The target was a NodB homology domain-containing protein from Sordariomycetes: MDNLGEAQDVNKGLWPADQPIGSHYSVKEQLPRMLRMLARHNIKGTYFCESWSLSVYPGAVRDLQDQGHEVAWHGYQHESWGGLSAEDERANFDKSFEAARQSELGVKQGITILPFEWKTVDAFYYMEKFSAIRQSHGETAAPLSPSDFESYLLAKIDEVIASRGYISILFHPFLQTSEEKLAVMETILGRLSRDPTIWCAPCGEVASWVATHPSAFA

The starting binder was a nanobody: QVQLVESGGGLVQPGGSLRLSCAASGSISDALYVGWYRQAPGEQRESVASMLSSDIIFYADSVKGRFTISRDNAKNTVALQMNSLKPEDTAVYYCHAHLLRGTRVLDYWGQGTQVTVSS

Predicted starting complex, target first:
Amino acid sequence: MDNLGEAQDVNKGLWPADQPIGSHYSVKEQLPRMLRMLARHNIKGTYFCESWSLSVYPGAVRDLQDQGHEVAWHGYQHESWGGLSAEDERANFDKSFEAARQSELGVKQGITILPFEWKTVDAFYYMEKFSAIRQSHGETAAPLSPSDFESYLLAKIDEVIASRGYISILFHPFLQTSEEKLAVMETILGRLSRDPTIWCAPCGEVASWVATHPSAFA
Amino acid sequence: QVQLVESGGGLVQPGGSLRLSCAASGSISDALYVGWYRQAPGEQRESVASMLSSDIIFYADSVKGRFTISRDNAKNTVALQMNSLKPEDTAVYYCHAHLLRGTRVLDYWGQGTQVTVSS
């Protein structure tokens, strides 16, 4: 899970003037729904957010941790952020996100690398701003449907099981706003939880396993 | 194989109530999704109400506050309580379920039941 809260919306003028900071729908409405789904399927995940969003939502952080989820900062590397603007921190996140996507699974220079694929990320399908990335992956410039995302994920999970491989799946709470989008997440969690050959774990736990099994990636 | 059979449709006056029931021939307790769709003549089939296996419930805006979805896993039934019915609610109502069988998501649809709201 990856979420920006108010910081990005405020900087872009998208935050409603009549709503207080600390009331963002992605944290107050969507995150509890996603946590209920994770609990239903007994799956633990990682919640990525910006450092000041963590300080604004201490109750949400506590709830995540109490339920056994990992809370992490920018780029899967737990980097400390200096006094940068929200836009500069987002730009740094986007750079780290792309670097992690292009890397292979394994340990490199003492840093454990957990790569991702763009097509296992809900934002690739749902957000207008990813039009160029969609086209570079052989898709249309326009946003894709929730059913397109579900179909790809189910096929990819089958492929990863057959190859005994790795997959990273990313849902953004601020995108999980409709029945169809939440149904995709419910379906994927059901697929993962009902197969005992699949190990689902938070990013930190997977990274620790990879760090202690370097010969599995020779 | 699961079969879905709807019942409880009929003719009702505006402001009246109906309760639709969907009986499943197999277990739906582990269905990822159960729901009700409707289709009026010349229109596309639209979602009316649905329930995820996590008990997250959705309603179309046109039926919020008037319709209630529920399920009874012991009886393998899904119900739609329809109150304050309007002529615009006139449609064929379909029961729908998504089940996961191995690596496949399977869609099951009922045959439909007619609801007519007319004075």

The site was largely helical and highly charged. On the target, Arg33, Arg36, Arg40, Arg191 and Arg194 supplied positive charge, and Glu150, Asp158, Glu179, Glu180 and Glu186 negative charge, with Met37, Leu154, Leu182 and Ala183 offering nonpolar surface. Numbering runs sequentially along each chain, not by an antibody scheme, and every edit was to the binder. All structures were predicted, and outcomes reflect a computed assessment of the interface, not measurements.

The first mutant, Tyr33Arg with Val105Ile, was far superior to the starting binder by the score. In CDR1, Tyr33 had hydrogen-bonded to target Glu179, which the arginine only grazed. In CDR3, Ile105 rested on target Leu154 and Thr187, as valine had. Better charge matching or fuller packing may have helped, but the contacts did not explain so large a gain. Both edits were kept.

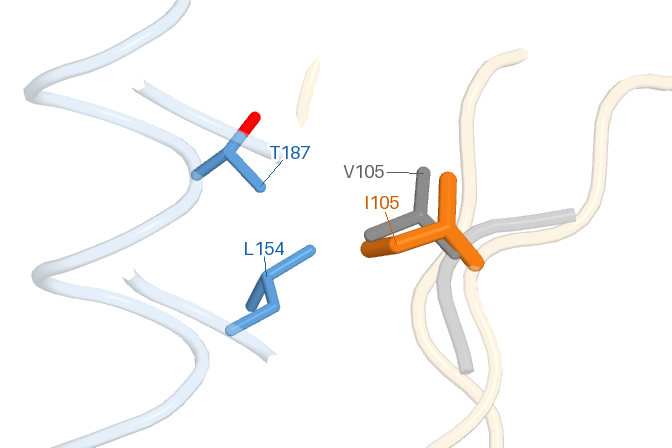
Val105Ile beside target Leu154 and Thr187, with the old side chain gray, the new one orange and target residues blue. The close-ups each come from a single predicted structure, whose polar contacts are dashed; a bond that most other predictions lack is treated as absent in the text.

Ser53Arg with Ser54His, in CDR2, was strongly disfavored by the calculation against the best design so far. Both serines had hydrogen-bonded to target Glu186, and the mutant had no reliable pose. Larger side chains probably could not fit so close to the target.

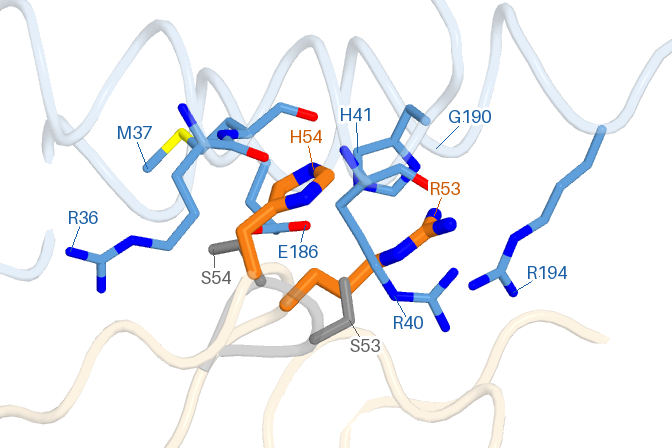
Ser53Arg and Ser54His overlaid on the earlier pose, near target Arg40 and Glu186.

A mutant combining Ser53Ala, Ile57Thr and Thr103Ser proved superior by the score and became the best design so far. Ala53 gave up serine's hydrogen bond to target Glu186 but packed against that residue and Arg40, keeping its backbone bond to Arg40. Binder position 57 made no consistent contact either way, and Ser103 still lay against target Arg191.

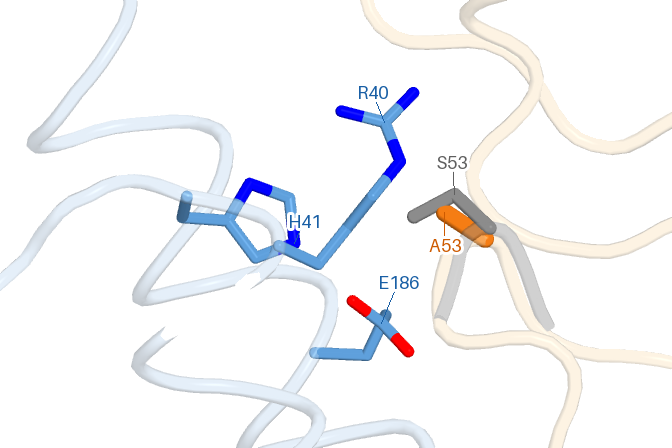
Ser53Ala with target Arg40, His41 and Glu186.

The reversions Ala53Ser and Ser103Thr were disfavored by the calculation. Ser53 hydrogen-bonded to target His41 and Glu186, while Thr103 stayed on Arg191. Since the binder retained Thr57, the preceding gain probably came from position 53, 103 or both. Extra hydrogen bonds need not help, because polar groups must shed water to form them.

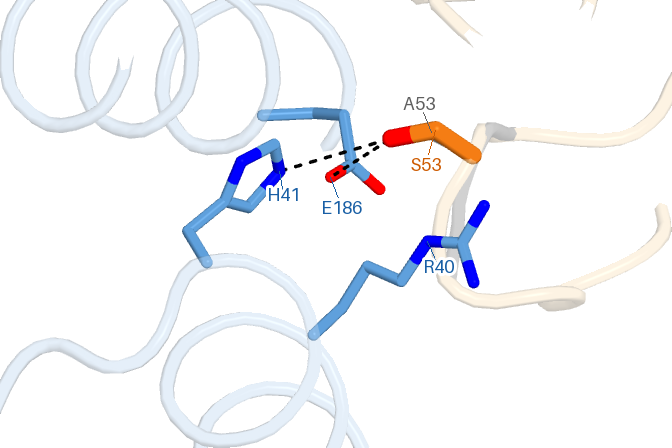
Ala53Ser with target Arg40, His41 and Glu186.

Leu100Pro with Ser103Asp was far inferior by the score. Both original CDR3 residues had packed against target Arg191, and neither replacement did. Pro100 touched target Arg194, but the backbone hydrogen bonds to that arginine from binder positions 100 and 30 disappeared. Proline may have distorted the loop.

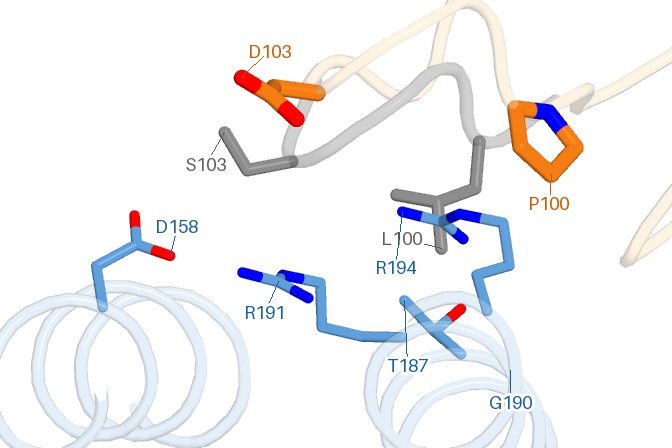
Leu100Pro and Ser103Asp near target Asp158, Arg191 and Arg194.

The calculation favored Ser29Pro with His98Arg, and both were carried forward. Pro29 preserved the backbone hydrogen bond to target Arg40, and Arg98 brushed target Glu150 where histidine had brushed Thr187. The clearer changes lay elsewhere: binder Arg33 gained a salt bridge to target Glu180, the Gly102 backbone bonded to target Arg191, and Ile105 reached target Glu150. The effect may therefore have been indirect, through loop shape.

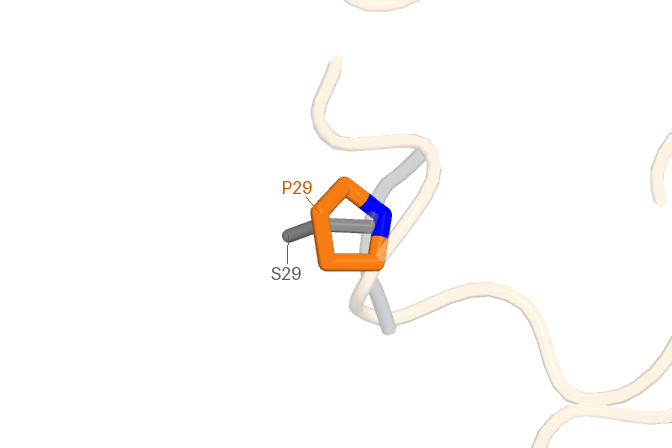
Ser29Pro, with no target residue near enough to be drawn.

Ser103Asp with Ile105Arg was inferior by the score. Ser103 had by now been hydrogen-bonding to target Asp158, and aspartate put like charges together there. Arg105 formed a salt bridge with target Glu150 but surrendered the packing on Leu154, and binder Arg33 lost its bridge to target Glu180. The new ion pair apparently did not repay these costs.

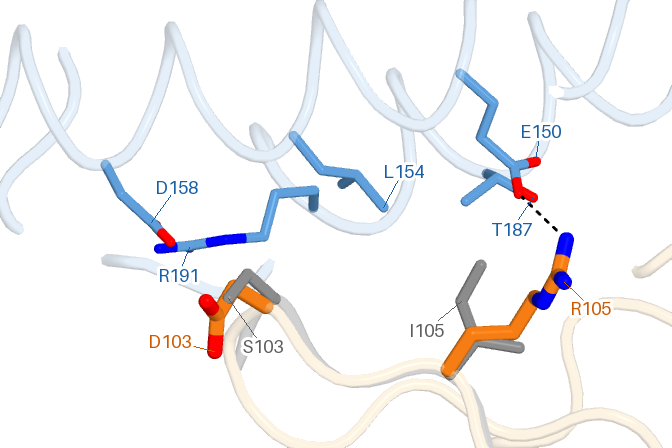
Ser103Asp and Ile105Arg near target Glu150, Leu154 and Asp158.

Leu52Lys with Ser54Gly was heavily disfavored by the calculation, yielding no dependable pose. Leu52 had covered target Leu182, Ala183 and Glu186, a partly nonpolar patch where lysine's charge could be costly to bury. Glycine also removed the hydroxyl that had bonded to target Glu186.

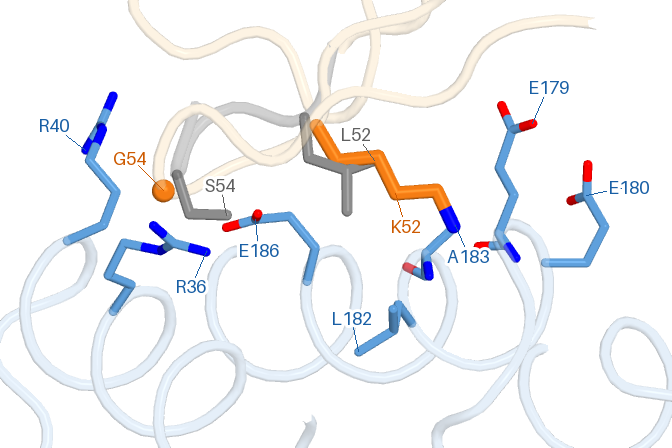
Leu52Lys and Ser54Gly overlaid on the earlier pose, near target Arg40, Leu182, Ala183 and Glu186.

By the score, Phe58Val with Leu100Gln was inferior. Phe58 had spanned target Glu179 and Leu182, whereas valine reached only Glu179. Gln100 traded leucine's packing on target Arg191 for a hydrogen bond to its backbone and contact with Arg194. Polar contacts were both gained and lost elsewhere, leaving reduced hydrophobic packing as one plausible cause.

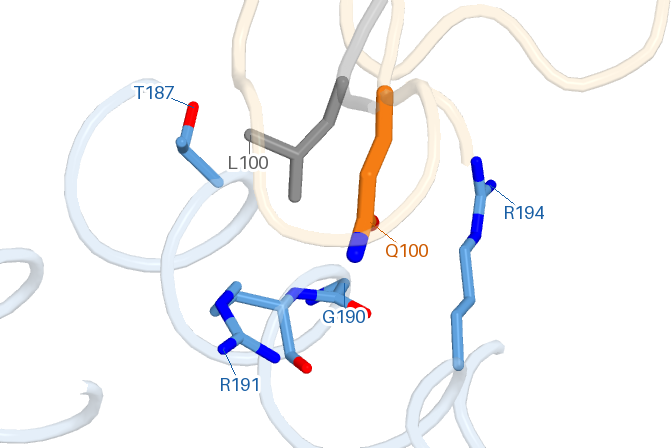
Leu100Gln near target Arg191 and Arg194.

The mutant carrying Arg33Ile, Ser54Trp and Ser103Tyr was disfavored by the calculation. Ile33 touched target Ala183 instead of pairing with Glu179 and Glu180. Trp54 held no stable contact, forfeiting serine's bonds to target Glu186, and Tyr103 left target Asp158 for Arg191 and Asp195. Neighboring contacts also shifted, suggesting that the bulkier residues had displaced the binder.

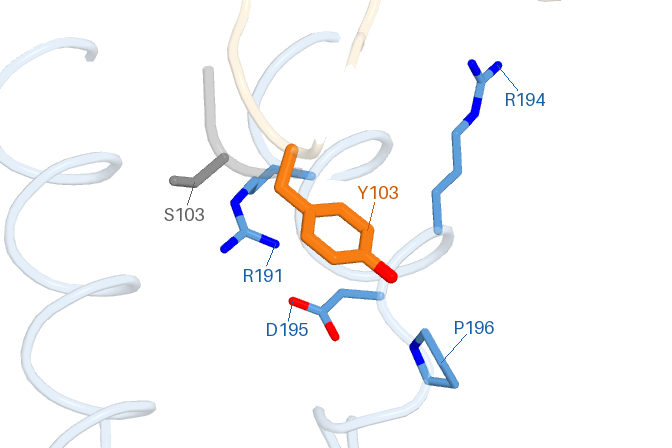
Ser103Tyr near target Arg191 and Asp195, with the old binder overlaid on the new pose.

Arg33Ser, Ser54Ala and Gly102Val together were inferior by the score. Ser33 lost the salt bridges to target Glu179 and Glu180, while Val102 preserved the backbone bond to target Arg191. Ala54 retained its packing and its backbone bond to target Glu186, but lacked the side-chain bond. That missing hydroxyl may have mattered, though it was not tested alone.

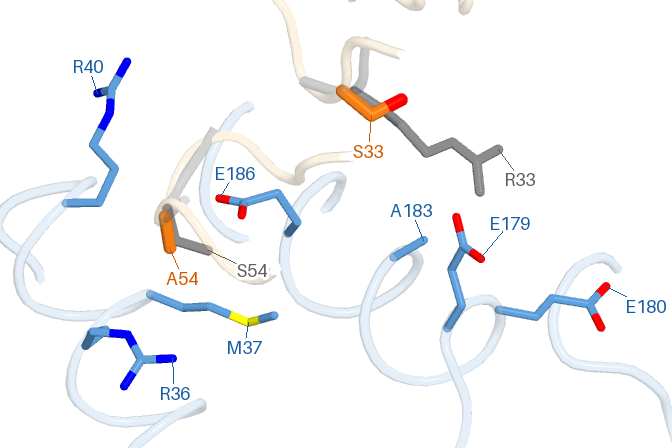
Arg33Ser and Ser54Ala near target Glu179, Glu180 and Glu186.

The calculation strongly disfavored Pro29Phe, Phe58Pro and Arg98Trp in combination. With no trustworthy pose, the cause remained uncertain. Pro29 had bonded through its backbone to target Arg40, and Arg98 had scarcely met the target. Proline at 58 removed the ring covering target Glu179 and Leu182 and may have disrupted the binder's strand.

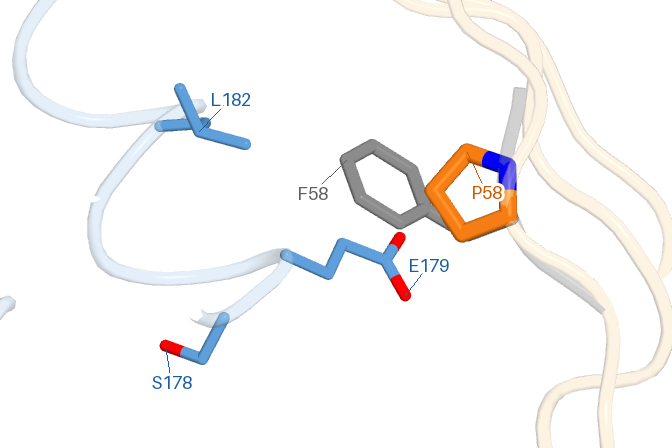
Phe58Pro overlaid on the earlier pose, near target Ser178, Glu179 and Leu182.

Arg33His, Leu52Phe and Gly102Ala gave a mutant inferior by the score. His33 replaced the salt bridges with a hydrogen bond to target Glu179, and Ala102 lost the backbone bond to target Arg191. Phe52 kept leucine's partners and added target Met37, but binder Ala53 came away from target Glu186, perhaps nudged by the larger ring.

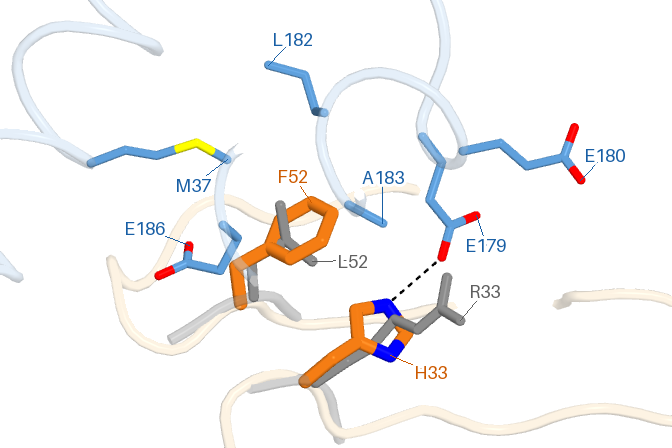
Arg33His and Leu52Phe near target Met37, Glu179, Leu182 and Glu186.

Leu32Ile, Leu52Arg and Ser54Asp were together sharply disfavored by the calculation, and no pose could be trusted. Leu32 had rested on target Thr187. The other edits put a charge on the residue covering target Leu182 and a carboxylate where serine had bonded to target Glu186, both plausible liabilities.

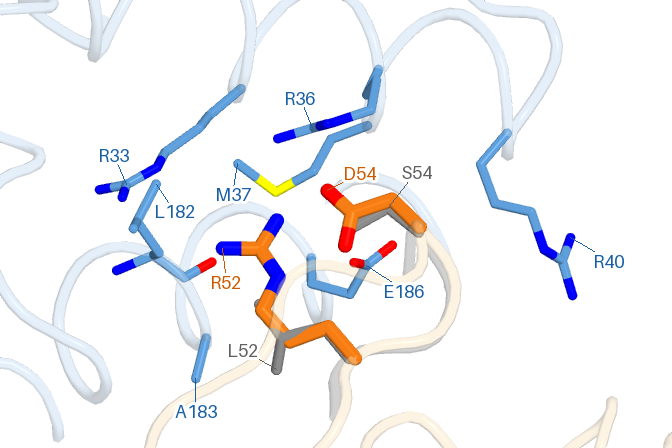
Leu52Arg and Ser54Asp overlaid on the earlier pose, near target Arg40, Leu182 and Glu186.

Ala53Lys with Ser103Glu was far inferior by the score. Lys53 kept alanine's contacts but brought its positive charge near target Arg194. Glu103 abandoned the hydrogen bond to target Asp158 and approached Asp195. Each edit thus met a like charge, which probably outweighed the salt bridges gained elsewhere.

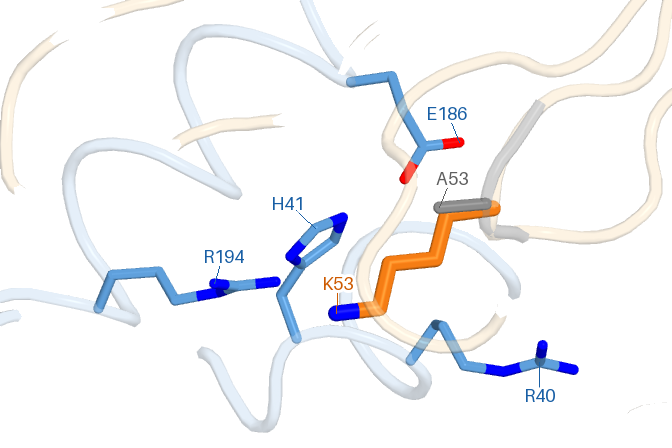
Ala53Lys among target Arg40, His41, Glu186 and Arg194.

A mutant with Asp30Tyr, Leu52Trp and Ile56Thr was strongly disfavored by the calculation and had no credible pose. The Asp30 backbone had bonded to target Arg194, and Ile56 had packed on target Arg33 and Met37. Tryptophan may have overfilled leucine's place against target Leu182, while threonine offered less nonpolar surface than isoleucine.

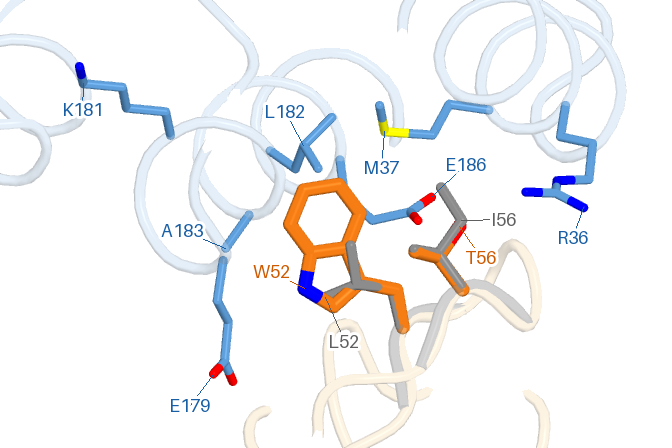
Leu52Trp and Ile56Thr overlaid on the earlier pose, near target Met37, Leu182 and Glu186.

Arg33Ser with Ile56Leu was about level by the score, and the best design so far stood. Ser33 again lost the salt bridges to target Glu179 and Glu180. Leu56 kept contact with target Arg33 and Met37 and added Arg36, while binder Arg98 paired with target Glu150. Either the lost bridges contributed little or these gains offset them.

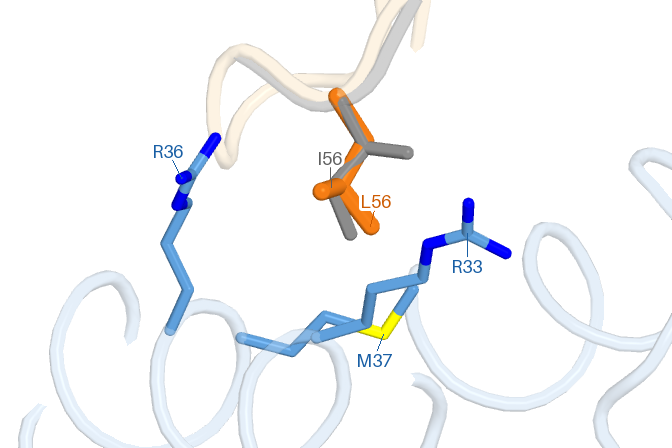
Ile56Leu with target Arg33, Arg36 and Met37.

The best design overall carried Ser29Pro, Tyr33Arg, Ser53Ala, Ile57Thr, His98Arg, Thr103Ser and Val105Ile. It was far superior to the start by the score, with a confidently predicted interface: QVQLVESGGGLVQPGGSLRLSCAASGSIPDALRVGWYRQAPGEQRESVASMLASDITFYADSVKGRFTISRDNAKNTVALQMNSLKPEDTAVYYCHARLLRGSRILDYWGQGTQVTVSS

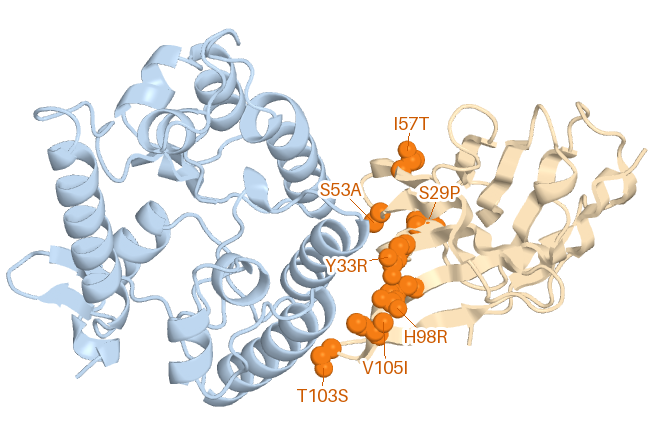
The final complex, with the target pale blue, the binder pale orange and side chains differing from the start as orange spheres.

For this target, the predictions favored a closely fitted CDR2: leucine at binder position 52 over target Leu182 and Ala183, alanine at 53 against target Arg40, and serine at 54 bonding to target Glu186. They also favored isoleucine or leucine at 56 on target Met37 and phenylalanine at 58 on target Leu182. In CDR3, they favored leucine at 100 on target Arg191, serine at 103 beside target Asp158, and isoleucine at 105 on target Leu154. Binder Arg33 suited target Glu179 and Glu180 but appeared replaceable, and backbone bonds from binder positions 29, 30 and 102 engaged the target's arginines.

The calculation disfavored mutants with bulky or charged residues at binder positions 52 to 54, acidic residues at 103, or proline at 58 or 100. Because edits came in groups, these preferences remain inferences. Overall, the predictions favored snug packing and small, well-placed side chains over additional charges that could meet a like charge nearby.